The target is a HicB family antitoxin from a type II toxin-antitoxin system of an unclassified Limosilactobacillus, possibly just one domain of the protein: MTKVKYAALLEHKDGEYQLTFPDVLDASARGETKDDALENAKLALAITLNDMITHYESLPQARSLADLQRRYGGKEIINVEVDLDAY

The starting binder is a nanobody: QVQLVESGGGLVQAGGSLRLSCAASGYTSSNILFGWFRQAPGKEREGVAAMLGSGGFILYADSVKGRFTISRDKGKNTVYLQMDSLKPEDTATYYCAAQDLSAGGSAYNHWGQGTQVTVSS

Folding the sequences together gives this model.
Amino acid sequence: MTKVKYAALLEHKDGEYQLTFPDVLDASARGETKDDALENAKLALAITLNDMITHYESLPQARSLADLQRRYGGKEIINVEVDLDAY
Amino acid sequence: QVQLVESGGGLVQAGGSLRLSCAASGYTSSNILFGWFRQAPGKEREGVAAMLGSGGFILYADSVKGRFTISRDKGKNTVYLQMDSLKPEDTATYYCAAQDLSAGGSAYNHWGQGTQVTVSS
Repeated sequence: MTKVKYAALLEHKDGEYQLTFPDVLDASARGETKDDALENAKLALAITLNDMITHYESLPQARSLADLQRRYGGKEIINVEVDLDAY
Repeated sequence: QVQLVESGGGLVQAGGSLRLSCAASGYTSSNILFGWFRQAPGKEREGVAAMLGSGGFILYADSVKGRFTISRDKGKNTVYLQMDSLKPEDTATYYCAAQDLSAGGSAYNHWGQGTQVTVSS
């Protein structure tokens, strides 16, 4: 089990939920519900990280929750965890 | 705080074998991504092999598939690169690196000196 965590910013815009990752800029997801968006975000994150590994790139460092709250205060922040061994 | 020390390089005839070792210390979990890299003079550094500390994901560069094997020792923090059927094109300085994944990711750590592998024809 190789679990990694990155924070996502959750927004509800244009009738749907959107998740973006400030530390993993190529990963993002949408969904009609929070749960759908979260499940899609886990998949998007896993795909993006696997692509970086395949190209021998360093995975991005996840900033602390305190740092992200300081910078993106007022937005809902959700930790998203994926198991790299599951993909 | 992750520290890596490479060893096992040397001079070998084409068709020969070498085993590189990477002693790793200072990481606090099994959430590690290990990588072997190489750089020949006048060329960019390239990835050779990678593995998760769990052993569940192993990757090789196309140029070394079937000839090189990455592995780790259970109970030791040591990663190996077994290099068989060596070719003159494999001549390079070889570096090992690791990322501690406990905080998402980190820079690959390598020690800058590497270990020289020279394959004579």

The site on the target takes in the N-terminal residues M1 to Y6, the helical residues N50, I53 and T54, the loop from Y56 to A62, and L84, D85 and Y87 near the C-terminus. The nanobody's CDR1 meets the N-terminus and I53, while CDR2 spans the helix, T2, L84 and D85. CDR3 runs along the loop and reaches V4 and Y6, and the nanobody's framework residues F37, V48 and A61 gather around the target's Y56. Residues are numbered sequentially along each chain, with no antibody numbering scheme.

All structures and outcomes here are computed by a model, so they are plausible but have not been measured. Each step mutates the current lead, which at first is the starting nanobody.

What does G105->I do in CDR3? It brings a predicted loss. The glycine's backbone hydrogen-bonds to the backbone of the target's P60, and with isoleucine the model cannot place the nanobody reliably. A branched side chain may crowd this close approach of main chains, so glycine stays.

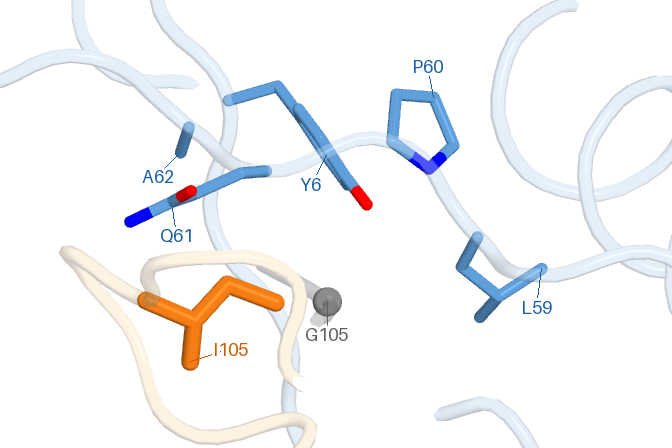
G105->I is overlaid on the earlier pose near the target's Y6 and L59 to A62, with the old side chain gray, the new one orange and target residues blue. Only one of the repeated predictions is pictured each time, with dashes for its possible hydrogen bonds; the text counts only contacts that most of the models share.

How do A103->G and S106->R fare together in the same loop? The modelled interface deteriorates, and the pair is dropped. A103 has a main-chain hydrogen bond to the target's A62, while S106 only grazes the target's S58 and L59. The variant has no dependable binding geometry, and either added flexibility or arginine's bulk could be responsible.

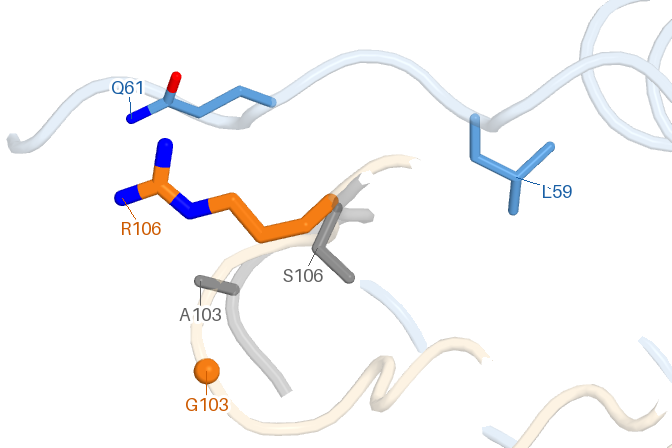
A103->G and S106->R are shown with the target's L59 and Q61.

What comes of S54->T in CDR2? This variant is expected to be a weaker binder. Serine hydrogen-bonds to the target's T2 and D85. Threonine keeps the hydroxyl, yet the docking becomes uncertain, suggesting that its extra methyl group fits poorly or turns the hydroxyl away. Serine remains.

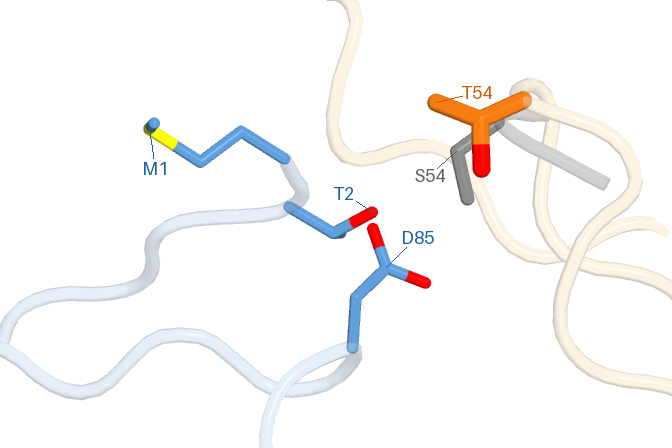
S54->T is overlaid on the earlier pose beside the target's M1, T2 and D85.

What if A103->L is combined with G105->S? The pair is predicted to destabilize the complex and is set aside. Both original CDR3 residues bond backbone to backbone with the target, at A62 and P60 respectively, and the variant finds no convincing orientation. Larger side chains may hold the loops apart, though this step cannot say which matters.

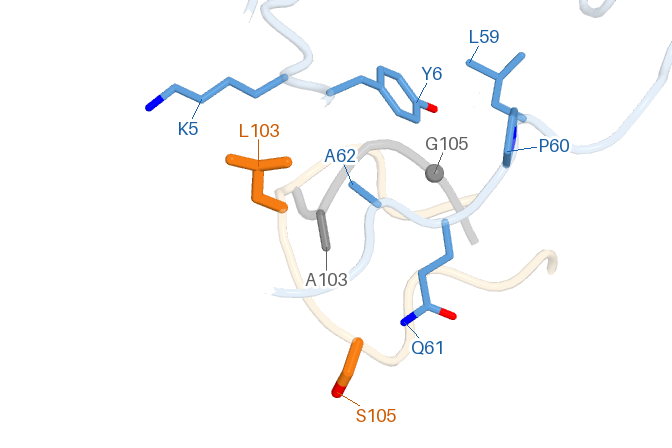
A103->L and G105->S are overlaid on the earlier pose near the target's K5, Y6 and L59 to A62.

Does F57->Y in CDR2 make a difference? The prediction is essentially unchanged. Phenylalanine rests against the target's I53, and tyrosine keeps that contact while also reaching N50. Elsewhere, the nanobody's S54 loses its hydrogen bond to the target's T2. These changes may offset each other, and the current lead keeps phenylalanine.

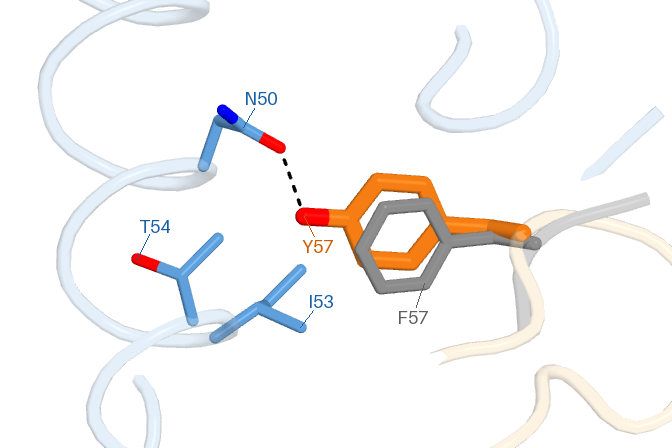
F57->Y is shown with the target's N50, I53 and T54.

How does CDR2 respond to L52->W with G56->T? The result is a predicted loss, and neither is kept. L52 nestles against the target's T2 and L84, and G56 just brushes D85. No trustworthy complex emerges after the change. Tryptophan may be too large, or the turn may need its glycine.

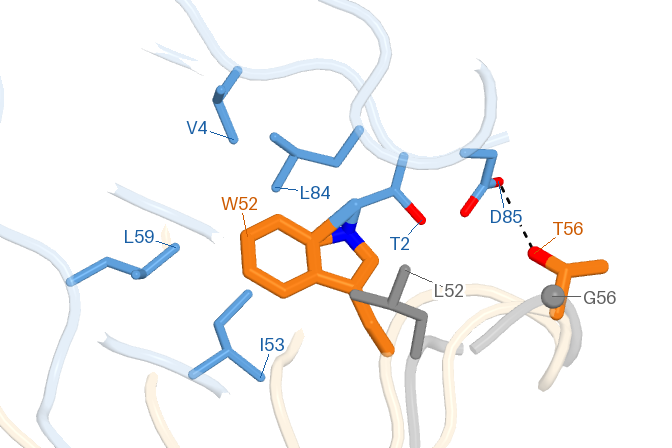
L52->W and G56->T are shown with the target's T2, V4, I53, L59, L84 and D85.

What happens with Q99->A in CDR3? The modelled interface deteriorates. Glutamine hydrogen-bonds to the backbone of the target's E57 and L59 and lies against S58. Alanine has neither the reach nor the amide to do this, which probably explains why the binding mode becomes unclear. Glutamine is retained.

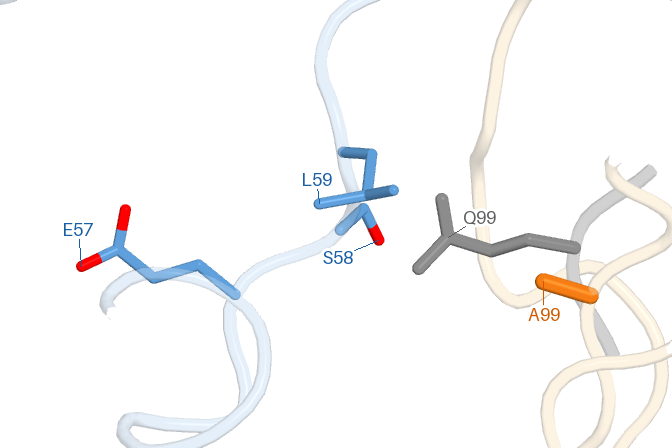
Q99->A is shown with the target's E57, S58 and L59.

What is the effect of L59->F in the nanobody's CDR2? A weaker binder is expected, so leucine stays. It fits against the target's T54 and Y56, whereas the phenylalanine variant cannot be docked with any certainty. Both side chains are hydrophobic, so the likely problem is the size and shape of the rigid ring.

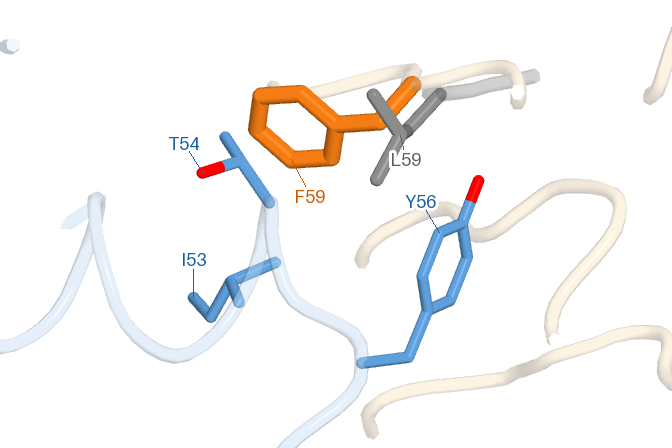
The nanobody's L59->F is shown with the target's I53, T54 and Y56.

Where do G56->P in CDR2 and S106->T in CDR3 take the design? They are predicted to destabilize the complex and are discarded. The original residues make only glancing contact, G56 with the target's D85 and S106 with its S58 and L59. Such contacts do not explain why the variant's placement is unresolved, although proline could distort the CDR2 turn.

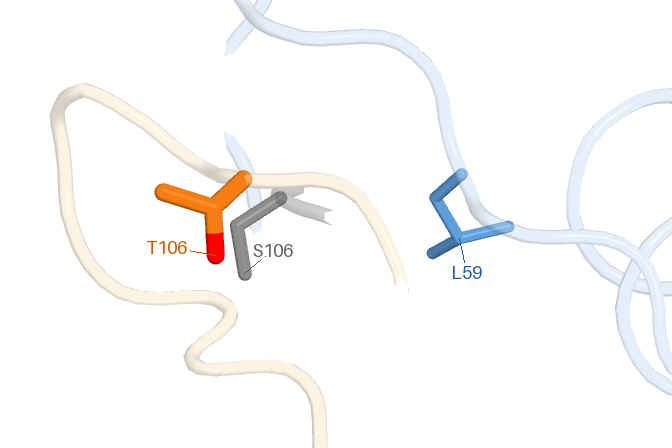
S106->T is shown with the target's L59.

What does G105->S do on its own? It gives a predicted loss. Where glycine bonds to the backbone of the target's P60, serine leaves the model unsure of the whole arrangement. Since both serine and isoleucine fare worse here, the position seems to need glycine's lack of a side chain or its backbone freedom, and glycine is kept.

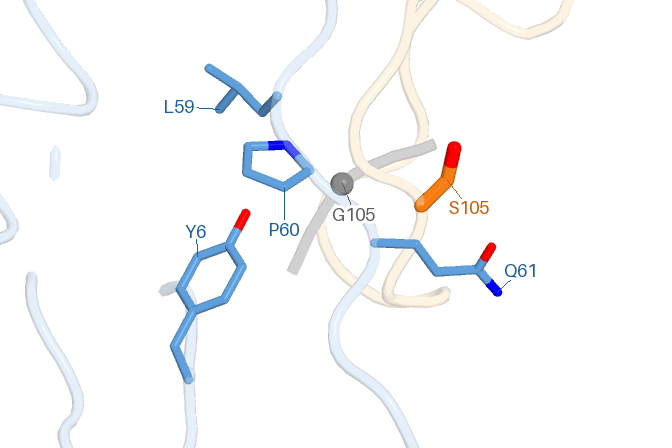
G105->S is overlaid on the earlier pose near the target's Y6, L59, P60 and Q61.

How about S54->P together with G105->P? The modelled interface deteriorates, and the current lead stands. S54 bonds to the target's T2 and D85, and G105 to P60, but the variant settles into no clear position. Proline lacks both a hydroxyl and a backbone NH and restricts the chain, so either mutation could be at fault.

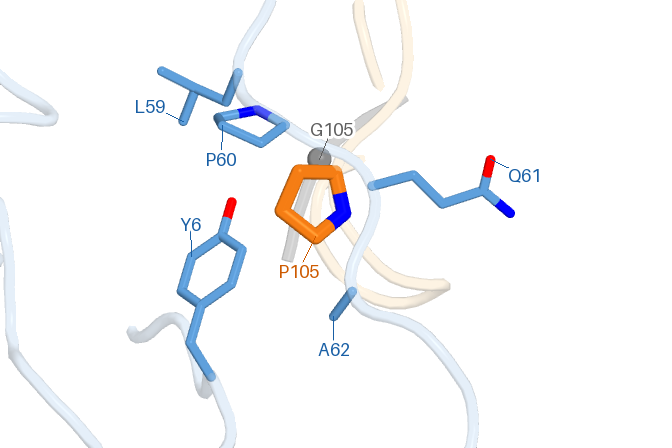
G105->P is shown with the target's Y6 and L59 to A62.

What follows from N31->W in CDR1 and L52->W in CDR2? This design is expected to bind more weakly and is not adopted. N31 touches the target's T2 and hydrogen-bonds to the backbone of K3, while L52 also leans on T2 and on L84. The model offers no firm fit for the tryptophans, which may overcrowd the target's N-terminus, though neither is tested alone.

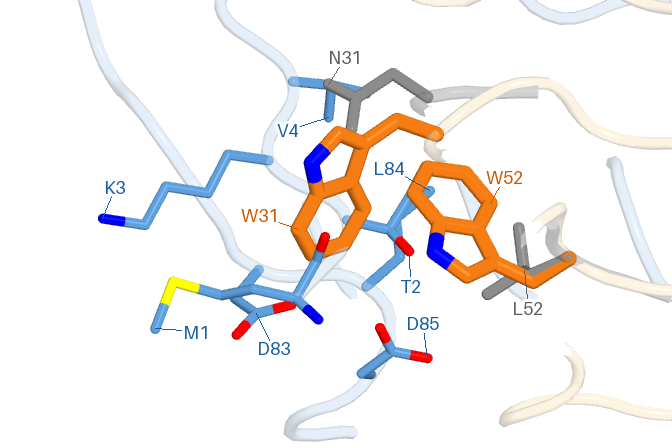
N31->W and L52->W are overlaid on the earlier pose near the target's M1 to V4 and D83 to D85.

What do A107->G and Y108->W do at the end of CDR3? They give a predicted gain and become part of the current lead. A107 only skims the target's S58, but glycine forms a main-chain hydrogen bond with the target's L59. Tryptophan preserves tyrosine's backbone bond to S58, lies against the target's Y56 and adds hydrogen bonding to the backbone of Y56 and E57.

Glycine plausibly lets the loop draw closer while the indole supplies a broad surface and an NH donor, but their shares cannot be separated. Elsewhere, the nanobody's G105 gains a bond to the target's Y6 and its F57 reaches N50, while its S54 loses the bond to T2 and its L101 slips off the target's L59.

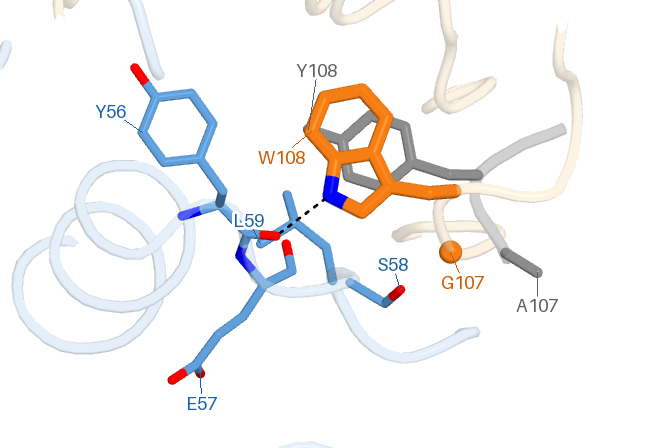
A107->G and Y108->W are shown with the target's Y56, E57, S58 and L59.

How does L101->S in CDR3 turn out? The predicted loss is large. Leucine sits against the target's V4, and with serine the nanobody has no well-defined position. A small polar side chain probably leaves this hydrophobic spot uncovered, so leucine carries on.

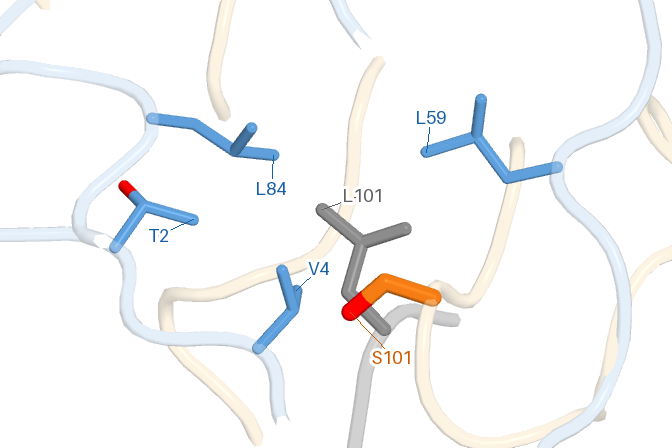
L101->S is overlaid on the earlier pose near the target's T2, V4, L59 and L84.

What results from I32->V in CDR1 with F57->R in CDR2? The modelled interface improves, and both are carried forward. Neither isoleucine nor valine at position 32 makes lasting contact with the target. Phenylalanine lies over the target's N50, I53 and T54, whereas arginine stays against N50 and hydrogen-bonds to its side chain and backbone, as well as to T54. Arginine seems suited to this polar part of the helix, although an indirect effect of valine cannot be excluded.

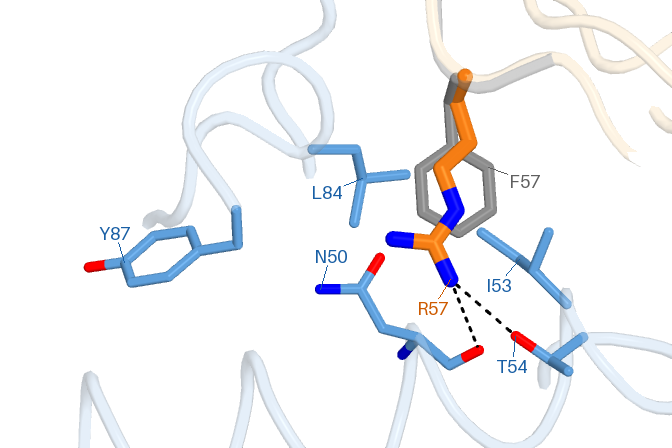
F57->R is shown with the target's N50, I53, T54, L84 and Y87.

What does L52->T do in CDR2? It is predicted to stabilize the complex and joins the current lead. Threonine keeps leucine's contact with the target's T2, gives up L84 and hydrogen-bonds to D85. A compact hydroxyl-bearing residue appears to suit this carboxylate, which also fits the poorer predictions for both pairs containing L52->W.

The neighbours shift too. The nanobody's S54 now touches the target's M1 and bonds to T2 through its own backbone. R57 meets the target's Y87, losing its snug fit against N50 and its bonds to the N50 backbone and T54.

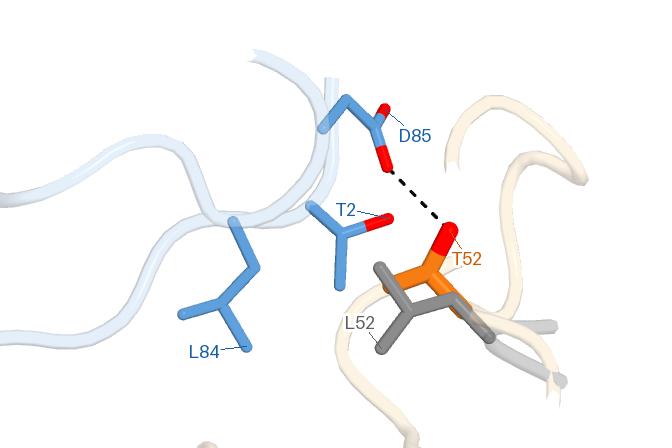
L52->T is shown with the target's T2, L84 and D85.

And what of L101->F in CDR3? A stronger binder is expected, and the mutation is kept. By now leucine only brushes the target's T2, K3, V4, L59 and L84, whereas phenylalanine presses against all of these except K3. Together with the serine result, this suggests a hydrophobic hollow that a larger ring fills better.

Nearby, the nanobody's G105 gains backbone bonds to the target's K5 and A62, and R57 bonds to the backbone of L84. A103 releases A62, and Q99 loses close contact with the target's S58 and L59 while keeping its hydrogen bonds.

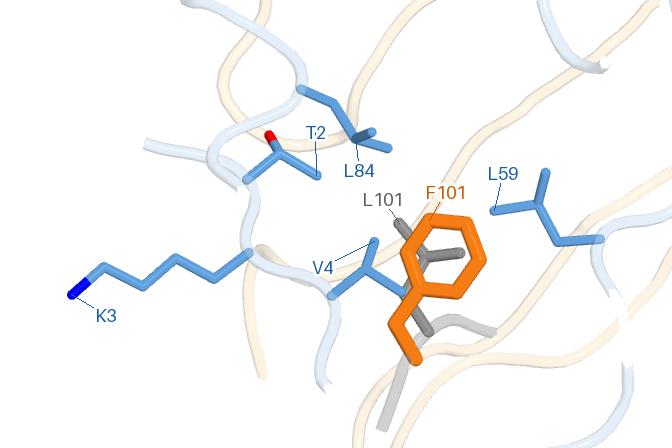
L101->F is shown with the target's T2, K3, V4, L59 and L84.

How does S106->L in CDR3 fare? The modelled interface deteriorates sharply, so serine stays. In the current lead it hydrogen-bonds to the target's Q61 and, through the main chain, to P60, while leucine merely rests against Q61. G105 also loses its bond to the target's K5, and N31 its close fit against K3.

The nanobody's L59 trades the target's I53 for Y56, and its A49 gains a bond to Y56, but these apparently do not compensate. Position 106 seems to need a small polar residue, consistent with the earlier pairs containing arginine or branched threonine there.

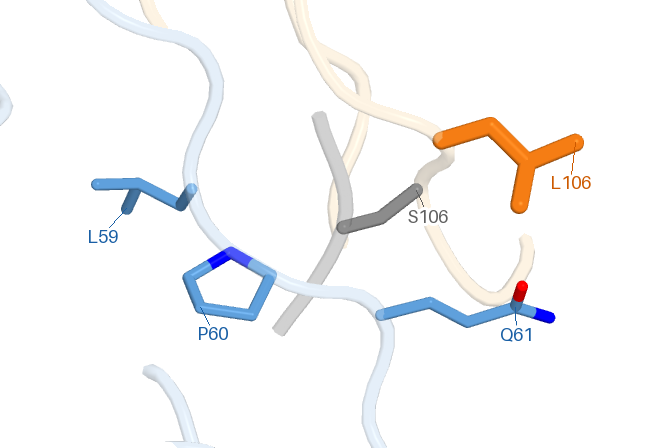
S106->L is shown with the target's L59, P60 and Q61.

The best design overall carries I32->V, L52->T, F57->R, L101->F, A107->G and Y108->W. It is predicted to be a far stronger binder than the starting nanobody, and its interface is modelled with confidence.

Its sequence is: QVQLVESGGGLVQAGGSLRLSCAASGYTSSNVLFGWFRQAPGKEREGVAAMTGSGGRILYADSVKGRFTISRDKGKNTVYLQMDSLKPEDTATYYCAAQDFSAGGSGWNHWGQGTQVTVSS

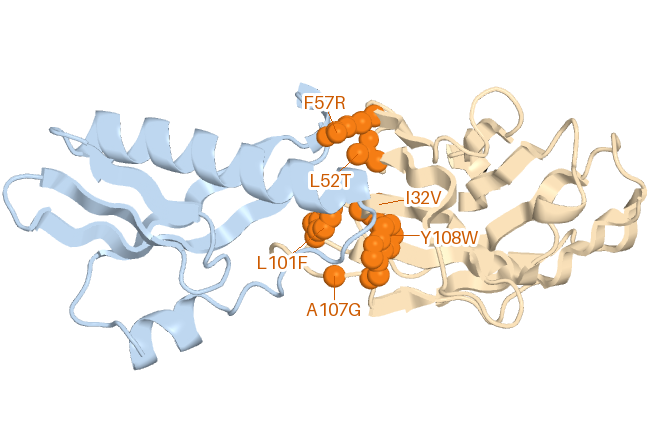
The whole final complex is shown with the target pale blue, the binder pale orange and the side chains that differ from the start as orange spheres.

For this target, the predictions favor a CDR3 that lies close along the Y56 to A62 loop and bonds to its backbone. That means glutamine at nanobody position 99, glycine at 105 and serine at 106, along with the jointly introduced G107 and W108. They also favor a large hydrophobic residue at 101, where phenylalanine fills the space among the target's T2, V4, L59 and L84. The target's Y56 is surrounded by the nanobody's W108, F37 and A50 and bonded by the backbone of V48 and A61, although those last four positions are never varied.

In CDR2, the predictions favor small hydroxyl-bearing residues facing the target's T2 and D85, with threonine at 52 and serine at 54. Leucine at nanobody position 59 suits the target's I53 and T54. Arginine at 57, introduced alongside V32, reaches the target's N50, L84 and Y87.

The changes to avoid, on these predictions, are a side chain at 105, leucine at 106, a small polar residue at 101, loss of the amide at 99, and extra bulk at 54 or 59. Tryptophan at 31 or 52 and replacement of the nanobody's G56 or A103 also look unfavorable, though that evidence comes only from paired mutations.